Shaping a nanobody against Spaetzle 3

This site on the Spaetzle domain of Drosophila melanogaster protein spaetzle 3 mixes oily and aromatic side chains with polar and acidic loops. A binder has to cover the oily surface while supplying partners for the polar groups it cuts off from water.

The target sequence is: ACESKIEIVTPYWASNSAGKIRAIVNTQHFEQAIHQEVCSNTQTPRCEGECGCEQKYKWHRLLAYDPDNDCKGIFMDWFLFPSCCVCRC

The starting nanobody is: EVQLVESGGGVVQPGGSLRLSCAASGFTSDTIFSYWYRQAAGIERELIARISLGFIEKYVDSVKGRFTISRDNSENTMYLQMNSLRAEDTGLYYCAKAYFIVESLRLGTIWGQGTLVTVSS

Predicted structure:
């Protein structure tokens, strides 16, 4: 019912569940790619009027580091990314 | 074999400048942080500057405004530009790198051998 674009991204920075900005580990020999699905439109012929296309999100657990505090080393953290697009009335 | 080799040390008068280089040979691991440390006689080695993969720089207060850490895009060579040198900057200067180890998902560390900087009249 709602159109979406499926894409692969390699995020460089993201905010975790506590709102803290983290650098995502992406180096020459190690990448953390995410498959995400982003709503293309707010409405479509099959999702209109009182209904709208709603972006849904999914938690991803990624290896991250804090560029301002190297004492933490490498750690896993949680980040939200677009997961699907649904029609909601 | 992976090695870090420092160069550019020497004798300089107070107020002078030096530029240290740190070259990696045979390095195949992915660097996350790069560091300069120094060690004066009878004192523990101290961190003086750090640069991250994203080019975030940190310095100890005693060198802020006088020293600049940098690295080239290839990540093979890192530099320390030292200006307005003082006698208390005399010491052995080491470079180090923290690199990502895919097999363990942790950082490893490798050190250079050091280059001597002497600031005297």
């Amino acid at each position: 019912a709602c159109e979406s674009k499926i894409e692969i991204v390699t995020p460089y920075w993201a905010s975790n569940s506590a709102g803290k900005i983290r650098a995502i580990v992406n180096t020459q020999h190690f990448e953390q790619a995410i498959h995400q699905e982003v709503c293309s439109n707010t409405q479509t012929p099959r999702c209109e009027g009182e209904c709208g296309c709603e972006q849904k999100y999914k938690w991803h657990r990624l290896l991250a580091y804090d560029p301002d505090n190297d004492c933490k080393g490498i750690f896993m953290d949680w980040f939200l990314f677009p997961s699907c697009c649904v029609c909601r009335c | 074999e992976v090695q870090l080799v420092e160069s550019g040390g020497g004798v300089v008068q107070p107020g002078g400048s030096l530029r240290l280089s740190c070259a990696a040979s045979g390095f195949t691991s992915d660097t996350i942080f790069s560091y300069w440390y120094r060690q004066a006689a009878g004192i523990e080695r101290e961190l003086i500057a750090r640069i991250s993969l994203g080019f975030i720089e940190k310095y100890v207060d005693s060198v802020k405004g006088r020293f600049t850490i940098s690295r080239d895009n290839s990540e093979n060579t890192m530099y320390l530009q030292m200006n307005s040198l003082r006698a208390e900057d005399t010491g052995l200067y080491y470079c180090a790198k923290a690199y990502f180890i895919v097999e363990s998902l942790r950082l490893g560390t490798i050190w250079g051998q050091g280059t001597l900087v002497t600031v005297s009249s």

Numbering is sequential along each chain and follows no antibody scheme. All structures and binding effects here are computed rather than measured. Each candidate makes substitutions in the template, the best binder so far, and they carry forward only if it becomes the new template.

Would D30Q with F100M strengthen the grip? Binder D30 in CDR1 hydrogen-bonds to target T27 and H29, while binder F100 in CDR3 lies against target V25, F30 and I74. No, predicted binding is far weaker. No reliable bound arrangement emerges, so contacts cannot show which substitution is responsible.

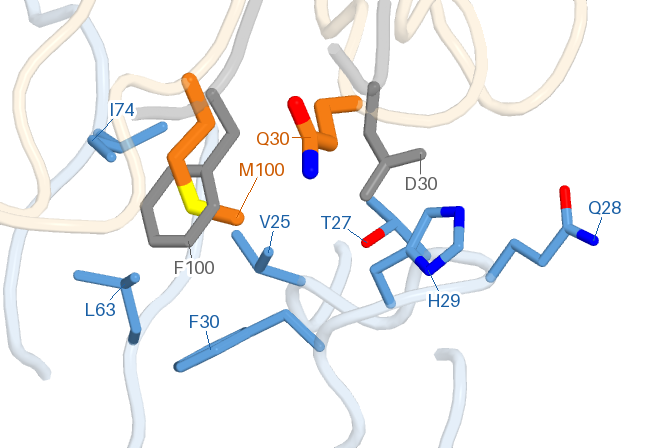
D30Q and F100M near target T27, H29 and F30, with old side chains gray, new ones orange and target residues blue. The close-ups each come from a single predicted structure, whose polar contacts are dashed; a bond that most other predictions lack is treated as absent in the text.

Are S29D, I56V and F100L favourable or unfavourable together? Binder S29 has no steady partner, I56 in CDR2 touches target P67, and F100 meets target V25, F30 and I74. They are predicted to be favourable, and this becomes the template. D29 makes a backbone hydrogen bond with target Q28, V56 keeps target P67, and L100 retains only target F30, while binder I32 reaches target I74. Smaller side chains may let the loops settle differently, though no single substitution can take the credit.

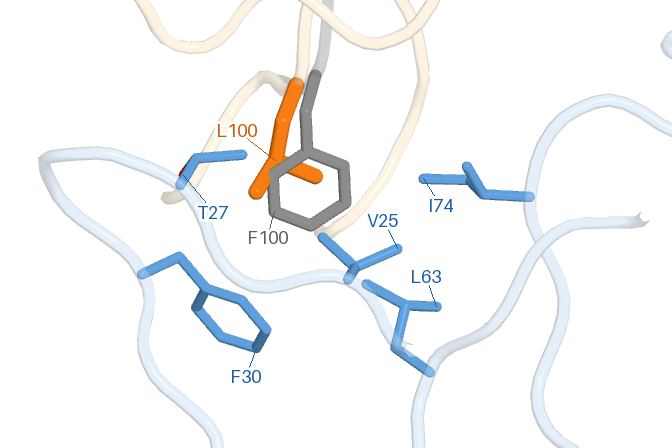
F100L near target V25, F30 and I74.

Do S34M, L53R and G54V make a better binder? Binder S34 lacks a steady contact, while in CDR2, L53 touches target Y65 and G54 makes a backbone hydrogen bond to it. No, computed binding is about the same. M34 stays unengaged, R53 meets target T27 and hydrogen-bonds to the target N26 backbone, and V54 covers target W13, A23 and P67. Lost contacts with target Y65 may offset these gains.

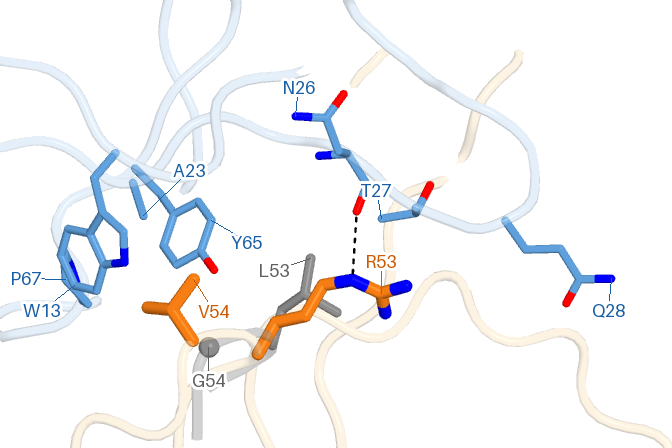
G54V and L53R near target W13, N26, Y65 and P67.

How should L53M with R106Y rank against the template, where L53 rests on target Y65 and R106 grazes target I74? Below it, by prediction. M53 touches target V25 as well as Y65, and Y106 remains peripheral. Elsewhere, binder F33, S52 and L105 lose target G73, Y65 and L63 respectively, which may outweigh the added packing.

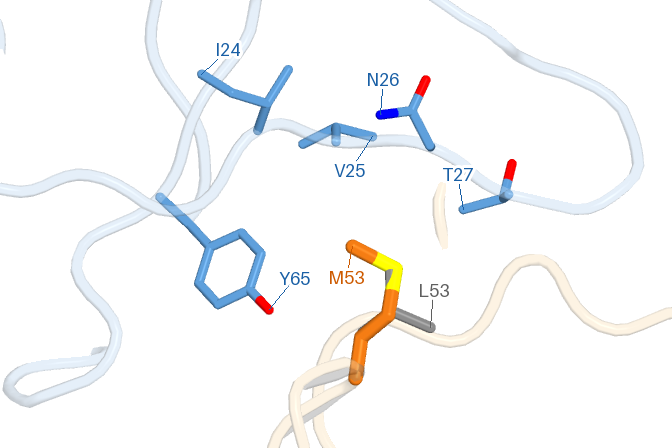
L53M near target V25 and Y65.

Would G54V alone tighten the grip, given that the glycine offers only a backbone hydrogen bond to target Y65? Yes, predicted binding strengthens slightly, and this becomes the template. V54 preserves that bond and nestles against target A23, Y65 and P67. Its compact hydrophobic side chain probably fills space that glycine leaves empty.

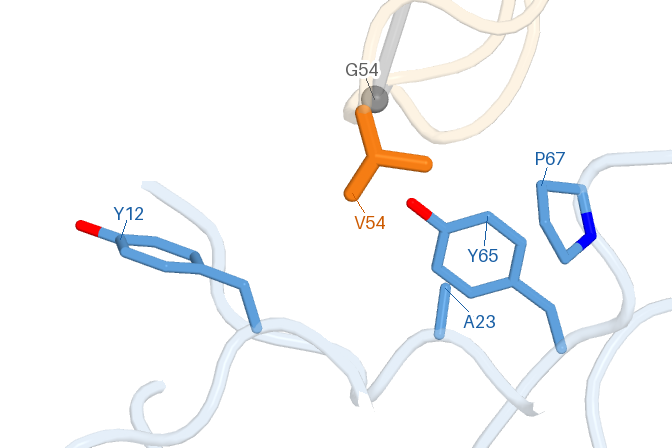
G54V near target A23, Y65 and P67.

Is I32F with V54N favourable or unfavourable? Binder I32 in CDR1 leans on target Y65, and V54 meets target A23, Y65 and P67. The pair is predicted to be strongly unfavourable, with no dependable model of the complex. Phenylalanine could crowd the interface, or asparagine could put a polar amide against oily surface, but neither effect is isolated.

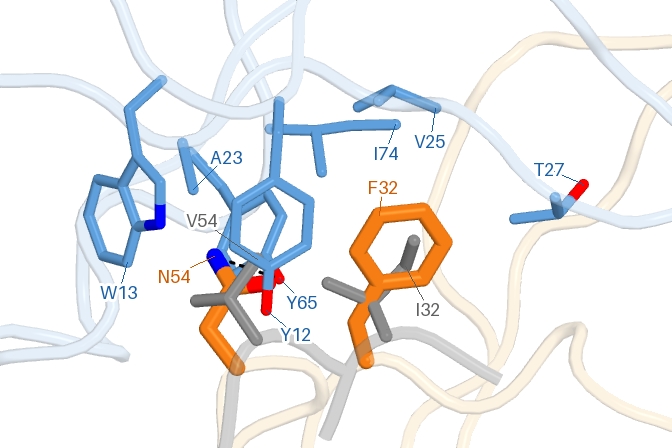
V54N and I32F near target A23, V25 and Y65.

Does L107I improve the binder, where the CDR3 leucine covers target G73 and I74? No, modelled binding hardly changes. I107 holds target I74 but lets go of G73. This edge of the site seems to tolerate either branching pattern.

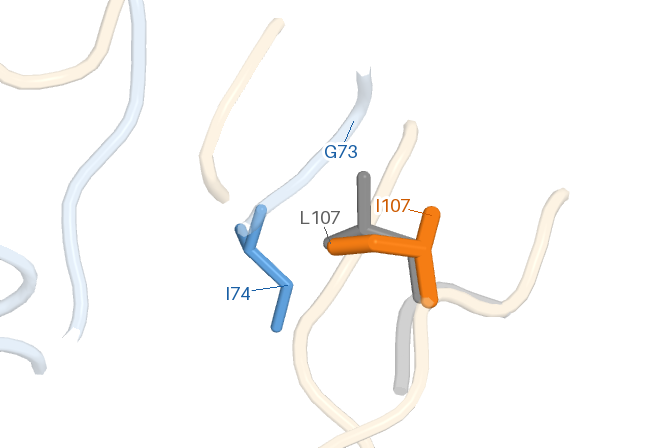
L107I near target G73 and I74.

Where does I32L with A98K rank, given that I32 touches target Y65 and A98 in CDR3 has no steady partner? Level with the template in predicted binding. L32 adds target V25, and K98 forms a salt bridge with target D70. The cost of stripping water from the charges may cancel their attraction, and binder L105 also loses target L63.

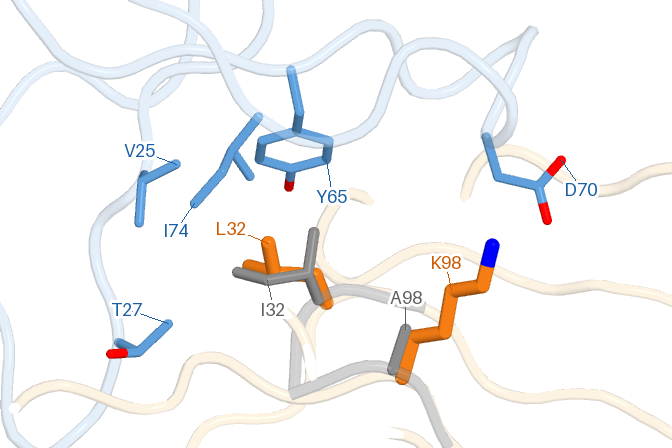
I32L and A98K near target V25, Y65 and D70.

Would D30T with V56K strengthen binding? Binder D30 hydrogen-bonds along the target loop from T27 to H29, and V56 touches target P67 and D68. No, the predicted grip weakens. T30 only brushes the loop, while K56 meets target W13 and P67 and forms a salt bridge with target D68. Losing the aspartate's hydrogen bonds plausibly costs more than the new charge pair returns.

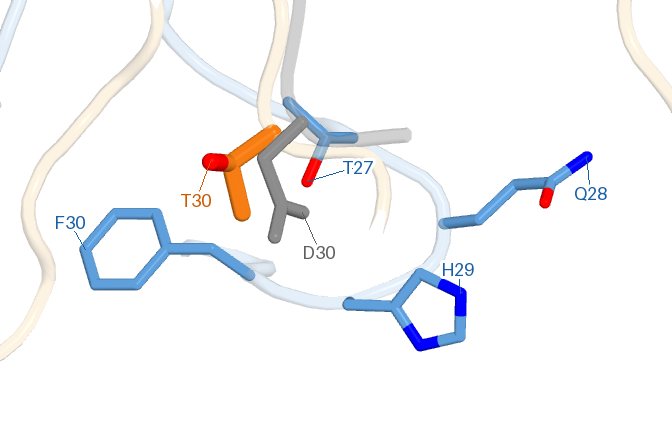
D30T near target T27, Q28 and H29.

Are S52A and I101V favourable or unfavourable, when S52 in CDR2 sits against target P67 and I101 in CDR3 has no lasting contact? Slightly favourable, by prediction, and this candidate becomes the template. A52 still touches target P67, V101 remains unengaged, and binder R50 regains a hydrogen bond to the target P67 backbone. Alanine may suit the nonpolar proline ring better than serine, but the two substitutions are not separated.

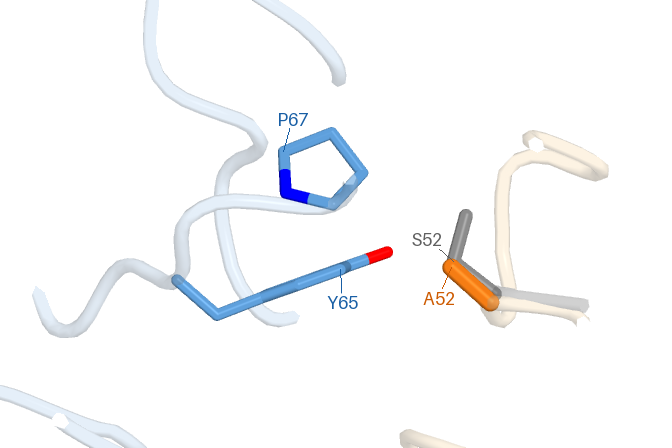
S52A near target Y65 and P67.

Do I32L, F55G and E57I make a better binder? I32 now contacts target V25, Y65 and I74, whereas binder F55 and E57 have no steady partners. No, expected binding is much the same. L32 keeps target V25 and Y65, and G55 and I57 stay out of contact, which may explain why such large chemical changes matter so little.

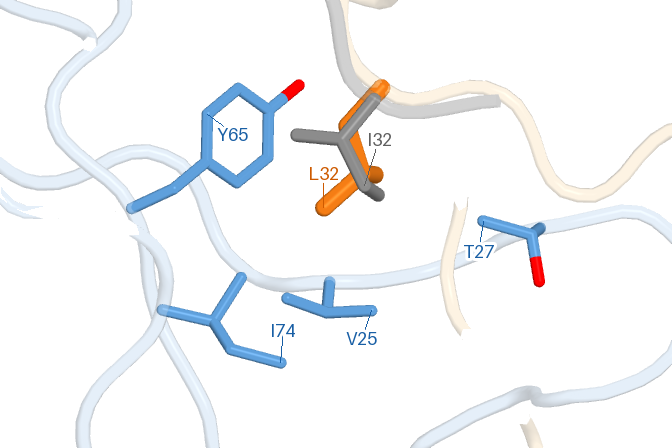
I32L near target V25, Y65 and I74.

How should V54M with V102Y be ranked? V54 fits against target W13, A23, Y65 and P67, and V102 in CDR3 against target H29 and F30. The prediction puts it below the template. M54 keeps the backbone bond to target Y65 but shifts its packing to target Y12 and W13. Y102 gains a hydrogen bond to target H29 while binder D30 loses one. Either larger side chain may disturb a fit that suits valine.

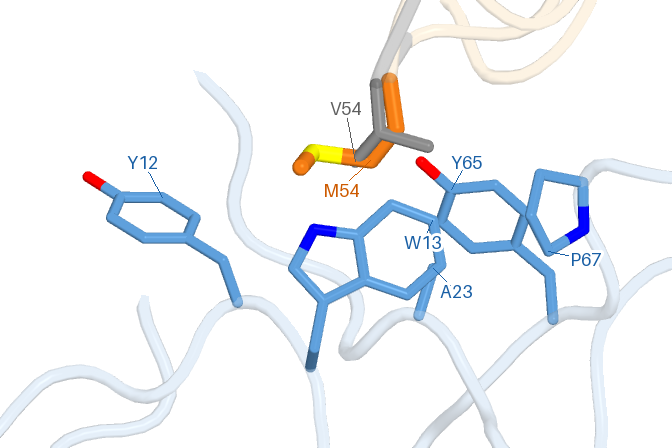
V54M near target Y12, W13 and Y65.

Would V102L and L105I firm up the grip, where V102 touches target H29 and F30, and L105 touches target F30 and L63? No, computed binding stays roughly where it is. L102 keeps only target F30, and I105 only target L63. Retaining hydrophobic cover there seems to be enough.

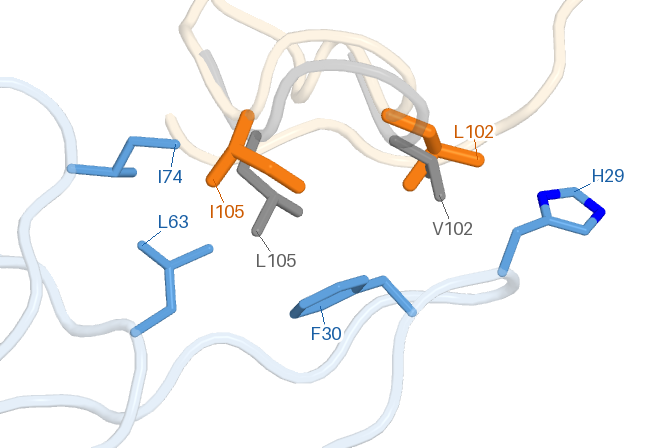
L105I and V102L near target H29, F30 and L63.

Is I32L alone favourable or unfavourable, with the isoleucine lying against target V25, Y65 and I74? Neither; it is predicted to be neutral. L32 retains target V25 and Y65 but loses I74, and binder V54 loses its hold on target Y65. The similar size and chemistry of the two side chains may explain the result better than these contacts do.

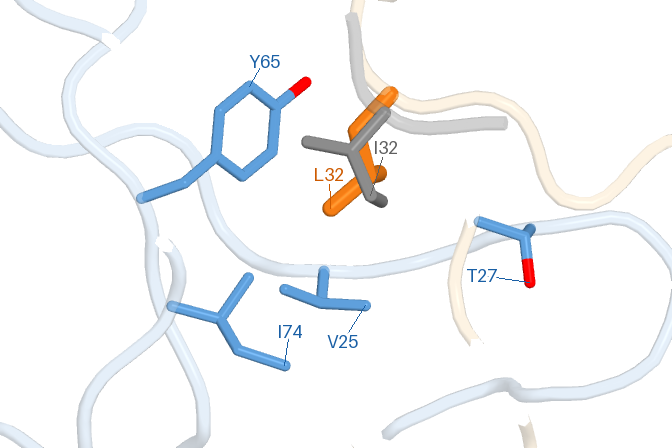
I32L beside target V25, T27, Y65 and I74.

Do T28W, D30T and L105M improve the binder? Binder T28 touches target Q28, D30 hydrogen-bonds to target T27 and H29, and L105 meets target F30 and L63. No, it is predicted to bind worse. W28 and T30 both rest against target H29, and M105 keeps only target L63. The loss of the aspartate's hydrogen bonds is again a likely cause, though the other substitutions may contribute.

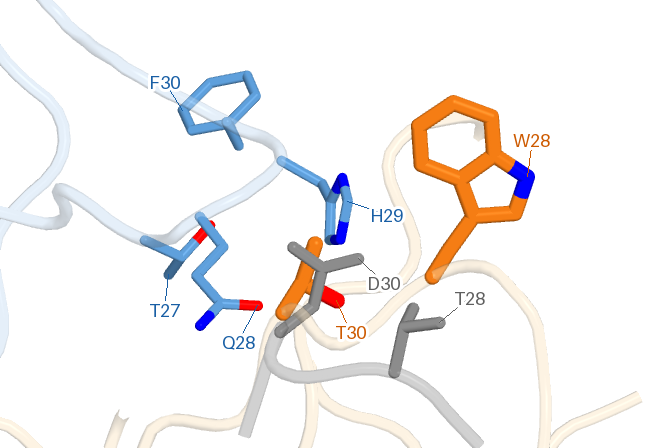
D30T and T28W near target T27, Q28 and H29.

Where should S104T rank, given that this CDR3 serine has no steady target contact? Level with the template, by computation. T104 finds no partner either, although binder F27 and D29 now touch target Q28. An extra methyl group outside the interface probably changes little.

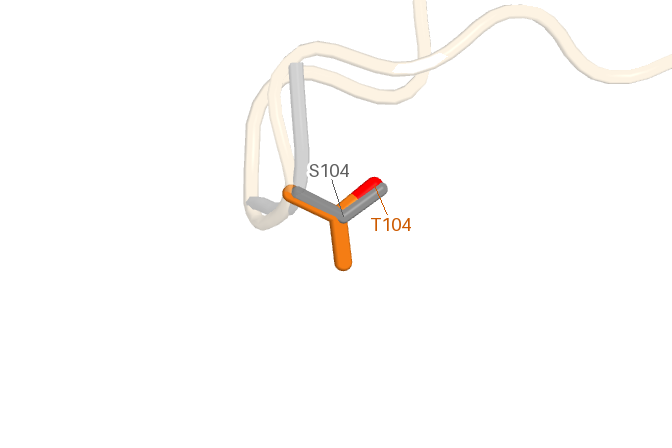
S104T, with no target residue close enough to be drawn.

Would T28D, L53K and R106K strengthen the grip? Binder T28 contacts target Q28, L53 skims target N26, T27 and Y65, and R106 grazes target I74. No, predicted binding is about unchanged. D28 adds a hydrogen bond to target H29, K53 lies against target T27, and K106 stays marginal. A polar contact at the rim may gain little over contact with water.

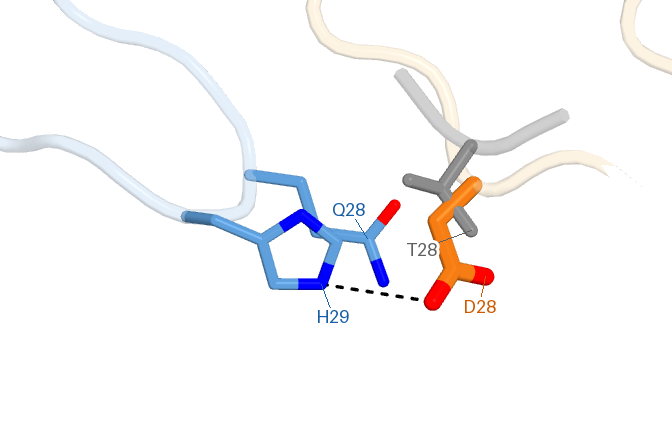
T28D near target Q28 and H29.

The best design overall carries S29D, S52A, G54V, I56V, F100L and I101V. It is predicted to bind far better than the start, with moderate confidence in its modelled interface.

Its sequence is: EVQLVESGGGVVQPGGSLRLSCAASGFTDDTIFSYWYRQAAGIERELIARIALVFVEKYVDSVKGRFTISRDNSENTMYLQMNSLRAEDTGLYYCAKAYLVVESLRLGTIWGQGTLVTVSS

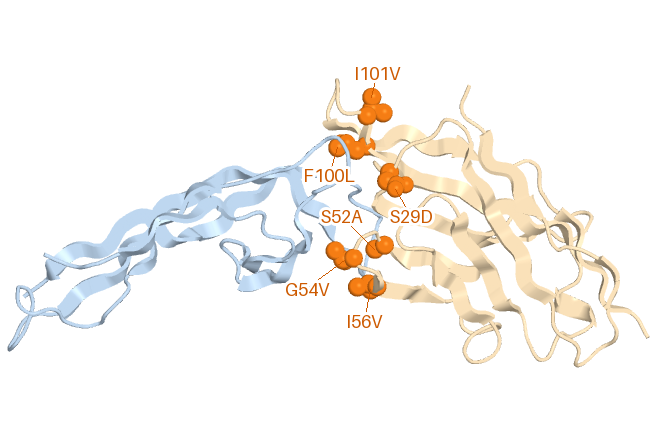
The whole final complex, with the target pale blue, the binder pale orange and side chains that differ from the start as orange spheres.

What does this target want from a binder? The predictions favour polar anchors around compact hydrophobic packing. Binder D30 hydrogen-bonds to target T27 and H29, and every candidate replacing it fares worse, although always alongside other substitutions. Binder Y35 and R50 give target D70 a hydrogen bond and a salt bridge, while binder F33 covers target Y65, P67 and D70. These three are never varied, so their importance is inferred from contacts alone.

For packing, the predictions favour valine at binder position 54, a slight gain on its own, with small nonpolar A52 and V56 beside it around target P67. Binder position 32 accepts isoleucine or leucine against target V25 and Y65. In CDR3, aliphatic side chains at 100, 102, 105 and 107 cover target F30, L63 and I74, and conservative swaps at the last three look neutral.

The predictions argue against glutamine or threonine at binder position 30. More tentatively, since each appears in only one combination, they disfavour asparagine or methionine at 54, phenylalanine at 32, methionine at 53 or 100, and tyrosine at 102 or 106. An added salt bridge or hydrogen bond is no assurance of stronger predicted binding.